# Side-chain swaps in a minibinder against a sigma factor

The target is a DNA-directed RNA polymerase sigma factor.

Target sequence: MERLNEVYLIRRVKEEQDMEALHELVERYRPLINGAKLNFFIRNFDNDDWEQEALIMCYQSCCTYDEKRANSFGAYYRTKFYNHLRSLLRYELAQKRTSFTKAISYDNVVHKNLIKEEVEEMQITPRKEMYQKFINKLSEKEVIALKIFLGELTIEEASKKTNYSRYQLLQAKARCKAKMRKELF

Starting binder sequence: MSKSERVKETKEKLEALVEEHHNKVDEIWKEYMESDPDSPKEFKKFMRKMGKAFKVFLKKFRQIVKDLDVS

Structure prediction before any mutation:
């Protein structure tokens, strides 16, 4: 199946609000989104929150991108997305500097009447713990399947070099991918 | 060294790499927070350093997996 031209997809999103085109663009930039998830912790963000922010920022990027005045769309999207992440981090840090560990409302009424809440320790899930859990859960076959996933071996080469069948290695690759999705994303 | 032992060693190397990477990320994060975090210039510097650290992590991760002898 031929991939659609990126400029066409951007136009579809900007002019027609084509949500299928928007989802396709986000999928093409999945490595950028996954990189951000691996390097940043934003309190109370699960996978659905990350997906929603990625879609919103991609949509806004399509609407404001000017190919005559900006770098590539990818560079433009990365800049807008990372600036958005900076804003979220600054908000979280402002709450930390004021000794609040909870999200607060932005409206003027709430700001004026900041409610003293029970102090709750900021829950930070260390990215290190997520990676260590992922690596610890990999079986021998799944570690070998990492070589296949990374392109360092073909399945055929791996089957010839190990005592595992092609079918066992394909299953291990699928399980490794599922564990990556569950534990890291 | 048996295949099983080589796999175990590879997992240990990956775990150590993850530790190294997170220590680097923590350093970059602290440096940014101790600077002027409201500065767009400082935020751009923070993002550049994070991107570089991640590229180094991925390169090392790939190399550790590449070095595993599955024979």
């Amino acid at each position: 199946m031929e991939r659609l031209n990126e400029v066409y997809l951007i136009r579809r999103v900007k002019e027609e609000q084509d949500m299928e085109a928007l989802h396709e663009l986000v999928e093409r930039y999945r490595p950028l989104i996954n990189g951000a998830k691996l390097n940043f912790f934003i309190r109370n963000f699960d996978n659905d929150d990350w997906e929603q922010e990625a879609l919103i920022m991609c949509y806004q990027s399509c609407c404001t991108y000017d190919e005559k005045r900006a770098n590539s769309f990818g560079a433009y999207y990365r800049t807008k997305f990372y600036n958005h992440l900076r804003s979220l981090l600054r908000y979280e840090l402002a709450q930390k500097r004021t000794s609040f560990t909870k999200a607060i409302s932005y409206d003027n009424v709430v700001h004026k009447n900041l409610i003293k809440e029970e102090v709750e320790e900021m829950q930070i899930t260390p990215r290190k713990e997520m990676y260590q859990k992922f690596i610890n859960k990999l079986s021998e076959k799944e570690v070998i399947a990492l070589k296949i996933f990374l392109g360092e071996l073909t399945i055929e080469e791996a089957s010839k070099k190990t005592n595992y069948s092609r079918y066992q290695l394909l299953q291990a690759k699928a399980r490794c991918k599922a564990k990556m999705r569950k534990e890291l994303f | 060294m048996s295949k099983s032992e080589r796999v175990k060693e590879t997992k240990e190397k990956l775990e150590a790499l993850v530790e190294e990477h997170h220590n680097k990320v923590d350093e970059i994060w602290k440096e940014y927070m101790e600077s002027d975090p409201d500065s767009p210039k400082e935020f751009k510097k923070f993002m550049r350093k994070m991107g570089k650290a991640f590229k180094v992590f991925l390169k090392k991760f790939r190399q550790i997996v590449k070095d595993l002898d599955v024979s």

All structures and binding effects described here are model predictions, and none is an experimental measurement.

## Helix 1 and the target's Ile135

The first mutant carries E15L, in the binder's helix 1. I'd call E15L a big winner for predicted binding to the target. With Glu15, the model cannot place the binder on the target with any confidence. With Leu15 it can, and the new side chain rests against the target's Gln132 and Ile135. A likely reason is that a charged glutamate is costly to bury beside isoleucine, whereas leucine offers a matching nonpolar surface and also suits a helix. E15L is carried forward.

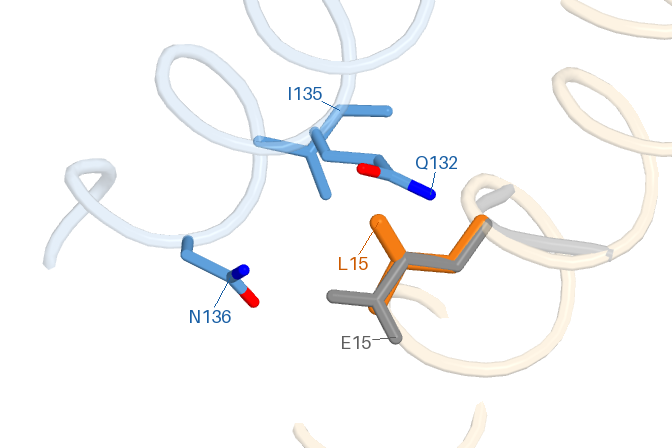
E15L beside the target's Gln132, Ile135 and Asn136, with the old binder laid onto the new pose, the old side chain in gray, the new one in orange and target residues in blue. Throughout, dashed lines are the polar contacts of just the one model drawn; the text counts only contacts that most of the models share.

## The contact face along both helices

The next mutant adds D26M+M50H, one swap in each helix. Per the model, the pair probably boosts affinity for the target by a large margin. Neither Asp26 nor Met50 of the binder has a consistent partner on the target. After the swaps the binder shifts: Met26 lies against the target's Pro126, while His50 meets the target's Met19 and Glu20 and hydrogen bonds to the latter. Elsewhere, the binder's His21 gains a hydrogen bond to that same glutamate, and its Trp29 reaches the target's Gln17.

Both swaps make chemical sense, since methionine can cover a nonpolar proline ring and histidine can donate a hydrogen bond to a carboxylate. Because they arrive together, neither can take the credit alone. Both are kept, making E15L+D26M+M50H the best design so far.

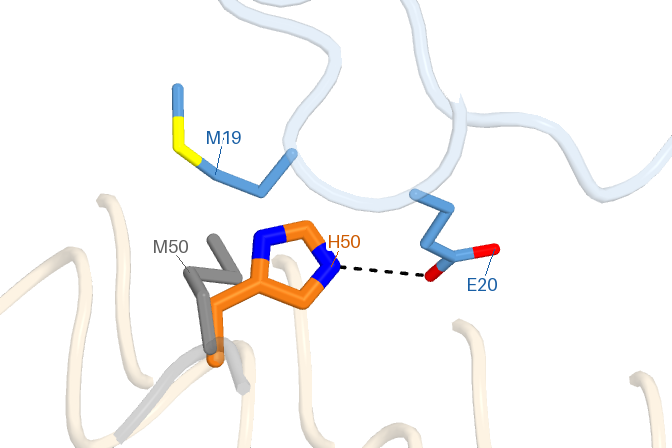
M50H with the target's Met19 and Glu20, the old binder laid onto the new pose.

The K44I mutant, in helix 2, is one to drop: it is predicted to bind the target worse than the best design so far. The binder's Lys44 lies against the target's Ile56, His111 and Leu114, forming a salt bridge with Asp107 and a hydrogen bond with His111. Isoleucine can make neither polar interaction. The binder moves, leaving Ile44 against the target's Tyr82, and although the binder's Asp38 finds a salt bridge with the target's Arg90, its His21 loses the target's Glu20. Lysine seems to suit this site because it combines a long nonpolar stem with a charged tip.

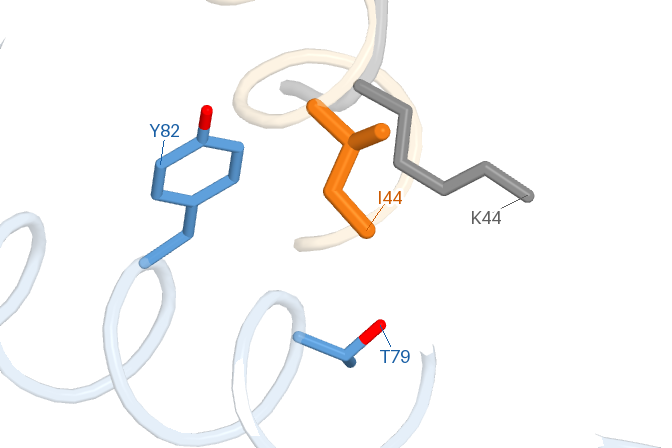
K44I with the target's Thr79 and Tyr82, the old binder laid onto the new pose.

Next under evaluation is G51S, also in helix 2, and the resulting binder is predicted to be about as tight as the best design so far. Gly51 only grazes the target's His23, whereas Ser51 hydrogen bonds to it, and the binder's Pro40 picks up a contact with the target's Ile115. An added hydrogen bond may bring little when both partners must give up bonds to water to form it. The swap is not kept.

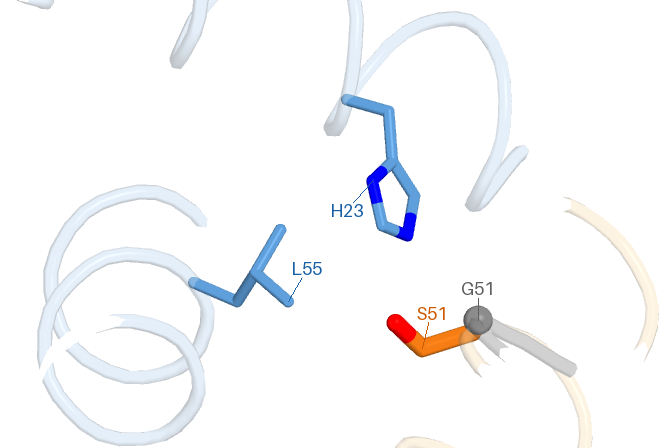
G51S with the target's His23 and Leu55.

If E19Q+W29L were made in helix 1, binding to the target would be expected to suffer. The binder's Glu19 forms a salt bridge with the target's Lys128, while neutral Gln19 merely brushes that lysine and Gln132. The binder's Trp29 spreads across the target's Gln17, Met122, Gln123 and Ile124; the smaller Leu29, in a shifted pose, meets Glu120 and Ile124. Losing the charge pair or the broad ring could each explain the result, and this mutant cannot separate them. Neither swap is carried forward.

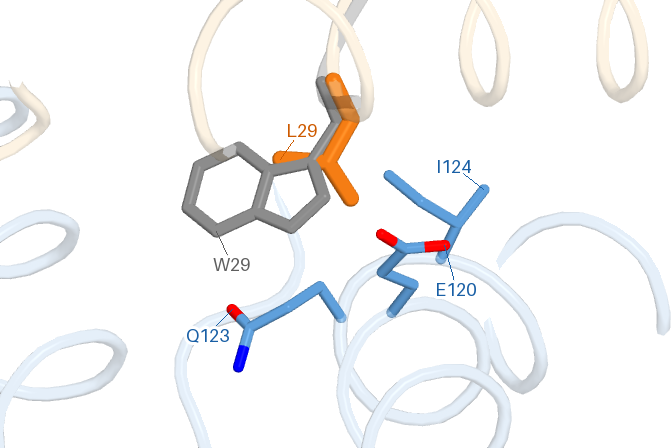
W29L with the target's Glu120, Gln123 and Ile124, the old binder laid onto the new pose.

## The C-terminal tail and the early turns of helix 1

The prediction for K66Y+L68E in the binder is greatly weakened binding to the target. Lys66, near the end of helix 2, and Leu68, in the tail beyond it, both make backbone hydrogen bonds to the target's Lys147, and Lys66 also lies against the target's Glu152. With Tyr66 and Glu68, the model finds no reliable placement for the binder. Backbone bonds can depend on side chains to hold the chain in position, so the swaps may unsettle the tail. They also make this segment more negative near an acidic target residue. Both are set aside.

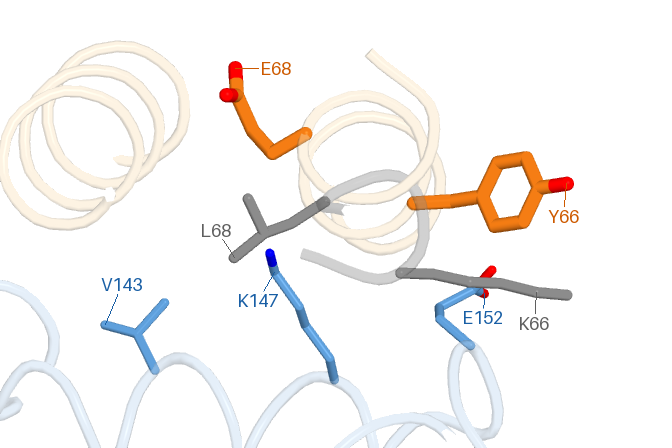
K66Y+L68E with the target's Val143, Lys147 and Glu152.

Farther along the tail comes V70I, which I'd call neutral for predicted binding. Val70 nestles among the target's Ile144, Lys147, Leu153, Lys161 and Thr162. Ile70 keeps those neighbours and also reaches Ala158. Both side chains are branched and nonpolar, and the site appears to accept the extra carbon without rewarding it. The best design so far retains valine.

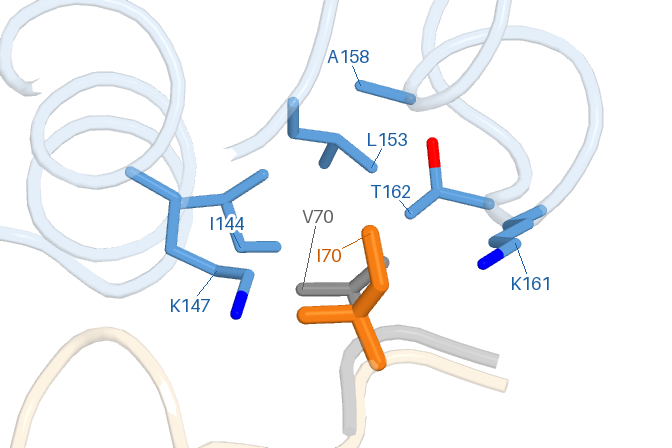
V70I among the target's Ile144, Lys147, Leu153, Ala158, Lys161 and Thr162.

Per the model, L14P in helix 1 probably lowers affinity for the target sharply. Leu14 sits against the target's Ile135, but with Pro14 the binder's position becomes uncertain. The cost likely goes beyond that contact: proline lacks the backbone amide hydrogen that helical bonding needs, and its ring tends to kink a helix. Such a distortion could also displace the binder's neighbouring Leu15. Leucine stays.

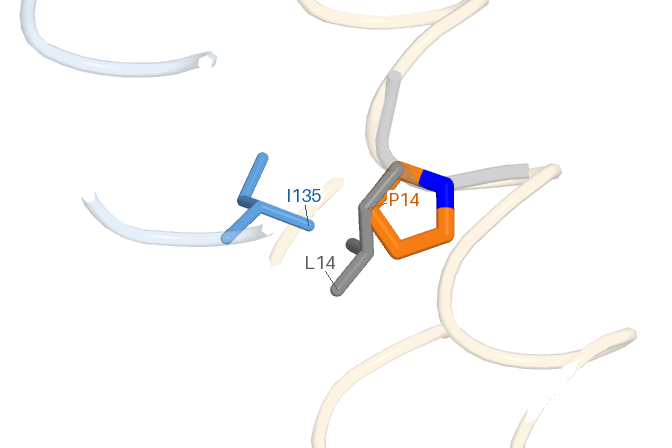
L14P beside the target's Ile135, the mutant laid onto the earlier design's pose.

The K11L+S71Y mutant is a drop, with far worse predicted binding. In helix 1, Lys11 runs along the target's Ile135, Asn136 and Val143 and hydrogen bonds to the backbone of Leu138. Ser71, at the binder's very end, has only glancing contact with the target's Lys161. After the swaps, no dependable pose emerges. Leucine cannot replace lysine's hydrogen bond, which makes position 11 a reasonable suspect, but a bulky tyrosine on the tail could contribute too.

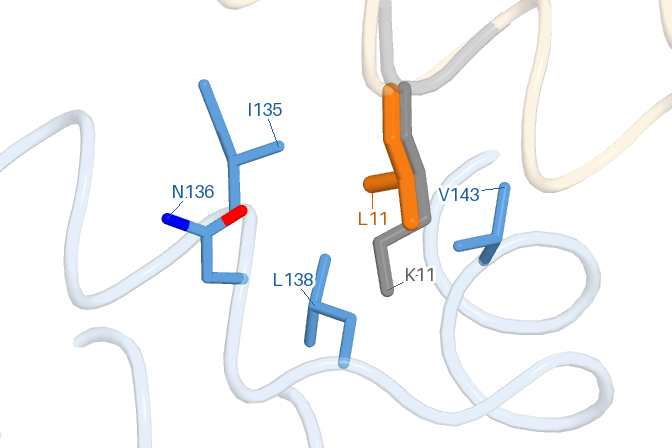
K11L with the target's Ile135, Asn136, Leu138 and Val143, the mutant laid onto the earlier design's pose.

## Ring-bearing side chains and the binder's loops

The swap now being evaluated is W29I, and the modelled result is a looser binder than the best design so far. Where Trp29 spans the target's Gln17 and the loop from Met122 to Ile124, Ile29 scarcely reaches Gln123. The pose changes, and despite some new contacts, the binder's His21 and His22 part from the target's Glu20 and Pro126, respectively. This single swap suggests that being nonpolar is not enough at position 29, and that the breadth of the tryptophan ring matters. It is not kept.

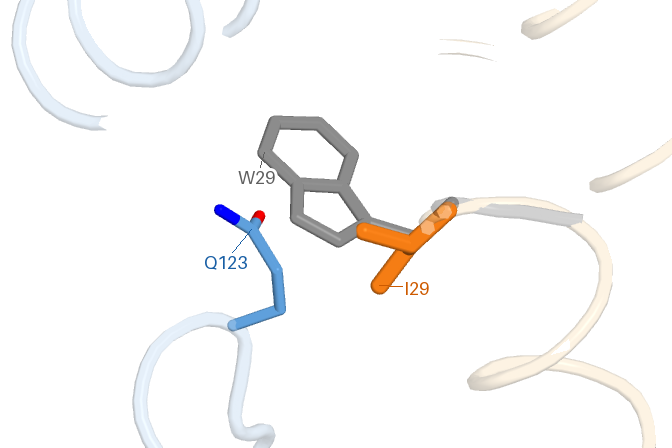
W29I beside the target's Gln123, the old binder laid onto the new pose.

If P37I+V70T were made, the model expects that binding would be severely compromised. Pro37, in the loop between the binder's helices, lightly touches the target's Ile115 and Val119; after a shift in pose, Ile37 skims the target's Arg90 instead. In the tail, Thr70 keeps the target's Ile144 and Lys147 but loses valine's contacts with Leu153, Lys161 and Thr162. Threonine resembles valine in shape yet brings a hydroxyl into a largely nonpolar site, and removing proline may loosen the turn between the helices. Either could be responsible, and both swaps are discarded.

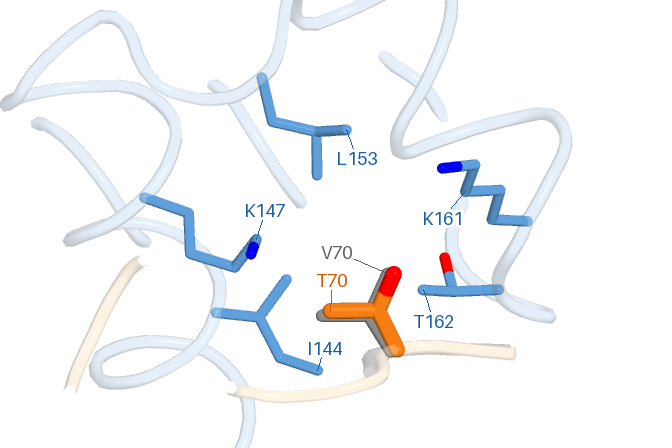
V70T with the target's Ile144, Lys147, Leu153, Lys161 and Thr162, the old binder laid onto the new pose.

The computed effect of K3A+F61I in the binder is weaker binding to the target. Lys3, early in helix 1, lies against the target's Glu140, which the short Ala3 hardly reaches. Phe61, in helix 2, covers the target's Leu146 and Leu150, while Ile61 keeps only a faint contact with Leu150. The binder shifts, and its His22 and Met26 leave the target's Pro126. Both swaps shrink a contacting side chain, so lost packing is a plausible cause, though their shares are unknown. Neither is kept.

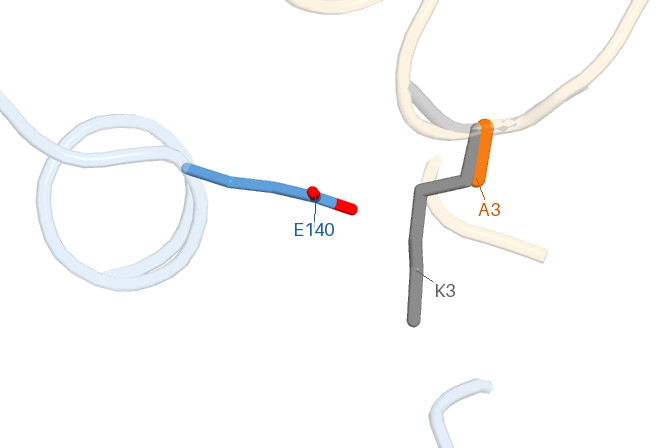
K3A beside the target's Glu140, the old binder laid onto the new pose.

Returning to position 29 with W29K, I'd call this swap a loser for predicted binding. Lys29 holds no lasting contact with the target, giving up tryptophan's hold on Gln17 and the Met122 to Ile124 loop. The pose shifts, and the binder's His21 again loses the target's Glu20. A long, flexible side chain appears no more able than isoleucine or leucine to stand in for a broad, flat ring. Trp29 stays.

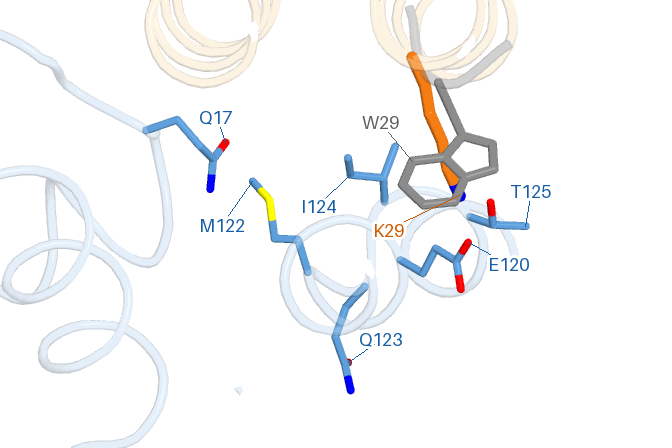
W29K with the target's Gln17, Glu120, Met122, Gln123, Ile124 and Thr125.

Per the model, V18L+H22D, a turn apart in helix 1, probably lowers affinity a great deal. Val18 contacts the target's Lys128 and Tyr131, whereas Leu18 meets Tyr131 and Gln132. His22 rests on the target's Pro126 and Lys128, whereas Asp22 keeps only the lysine, with no salt bridge despite the opposite charges. As the binder moves, its Leu15 loses the target's Asn136 and its His21 loses the target's Glu20. The larger leucine may push the helix out of place, or aspartate may be a poor substitute for a ring beside proline. The pair is not carried forward.

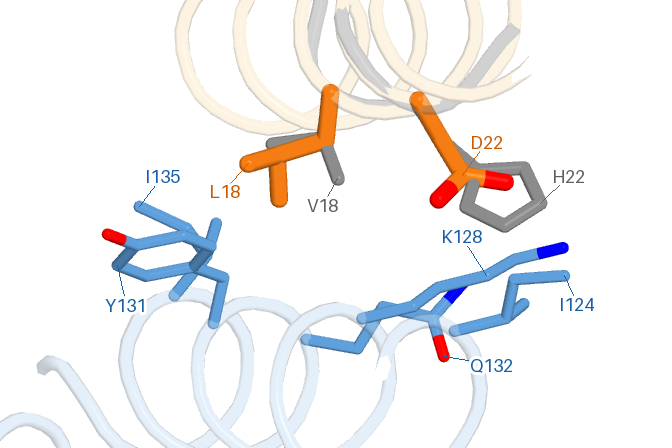
V18L+H22D with the target's Ile124, Lys128, Tyr131, Gln132 and Ile135, the old binder laid onto the new pose.

The Y32F+H50W mutant is one to drop, since it is expected to bind the target worse. Tyr32, in helix 1, has only marginal contact with the target's Ile115, Val119 and Met122, and Phe32 has none that persists. Trp50 gives up histidine's contact with the target's Met19 and its hydrogen bond to Glu20, landing on the target's Leu89 as the binder moves. Tryptophan may be too bulky for the histidine's site, although the accompanying swap prevents a firm assignment.

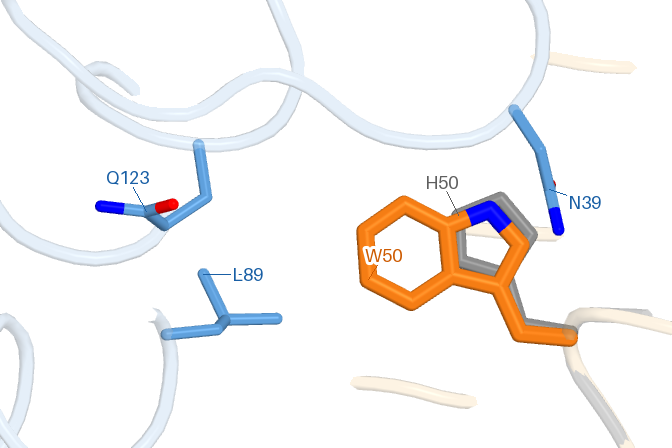
H50W with the target's Asn39, Leu89 and Gln123, the old binder laid onto the new pose.

## The interface as a whole

The best design overall is E15L+D26M+M50H, which is predicted to bind far better than the start and has a confidently modelled interface.

Final binder sequence: MSKSERVKETKEKLLALVEEHHNKVMEIWKEYMESDPDSPKEFKKFMRKHGKAFKVFLKKFRQIVKDLDVS

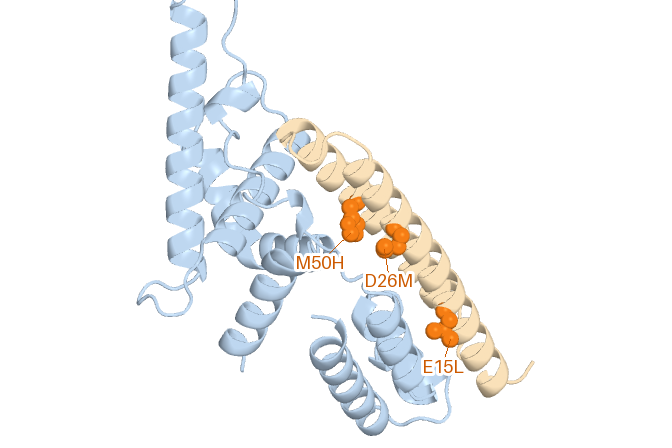
The whole final complex, with the target in pale blue, the binder in pale orange and the side chains from E15L+D26M+M50H as orange spheres.

Along the binder's helix 1, the predictions favor leucine over glutamate at position 15, against the target's Ile135, and tryptophan at 29, across the target's Met122 to Ile124 loop. In helix 2 they favor lysine at 44, pairing with the target's Asp107 and His111. These preferences rest on single swaps, as does the warning against replacing the binder's Leu14 with proline.

Paired swaps give less certain support to the binder's Met26 and His22 beside the target's Pro126, and to its His50 as a hydrogen bond partner for the target's Glu20. With the same caution, the predictions favor keeping the binder's charged Lys11 and Glu19, compact Val18, aromatic Phe61, and the Lys66 and Leu68 segment that bonds to the target's Lys147. Binder position 70 accepts valine or isoleucine, and position 51 glycine or serine. The binder's Phe43, Phe46, Met47, Phe54 and Phe57 add a nonpolar face whose importance these mutants do not test.

What the predictions discourage is breaking a helix, shrinking a well-seated ring, or trading a hydrogen-bonded lysine for a purely nonpolar side chain. They favor a binder that covers this target's nonpolar patches while keeping polar partners for its charged residues.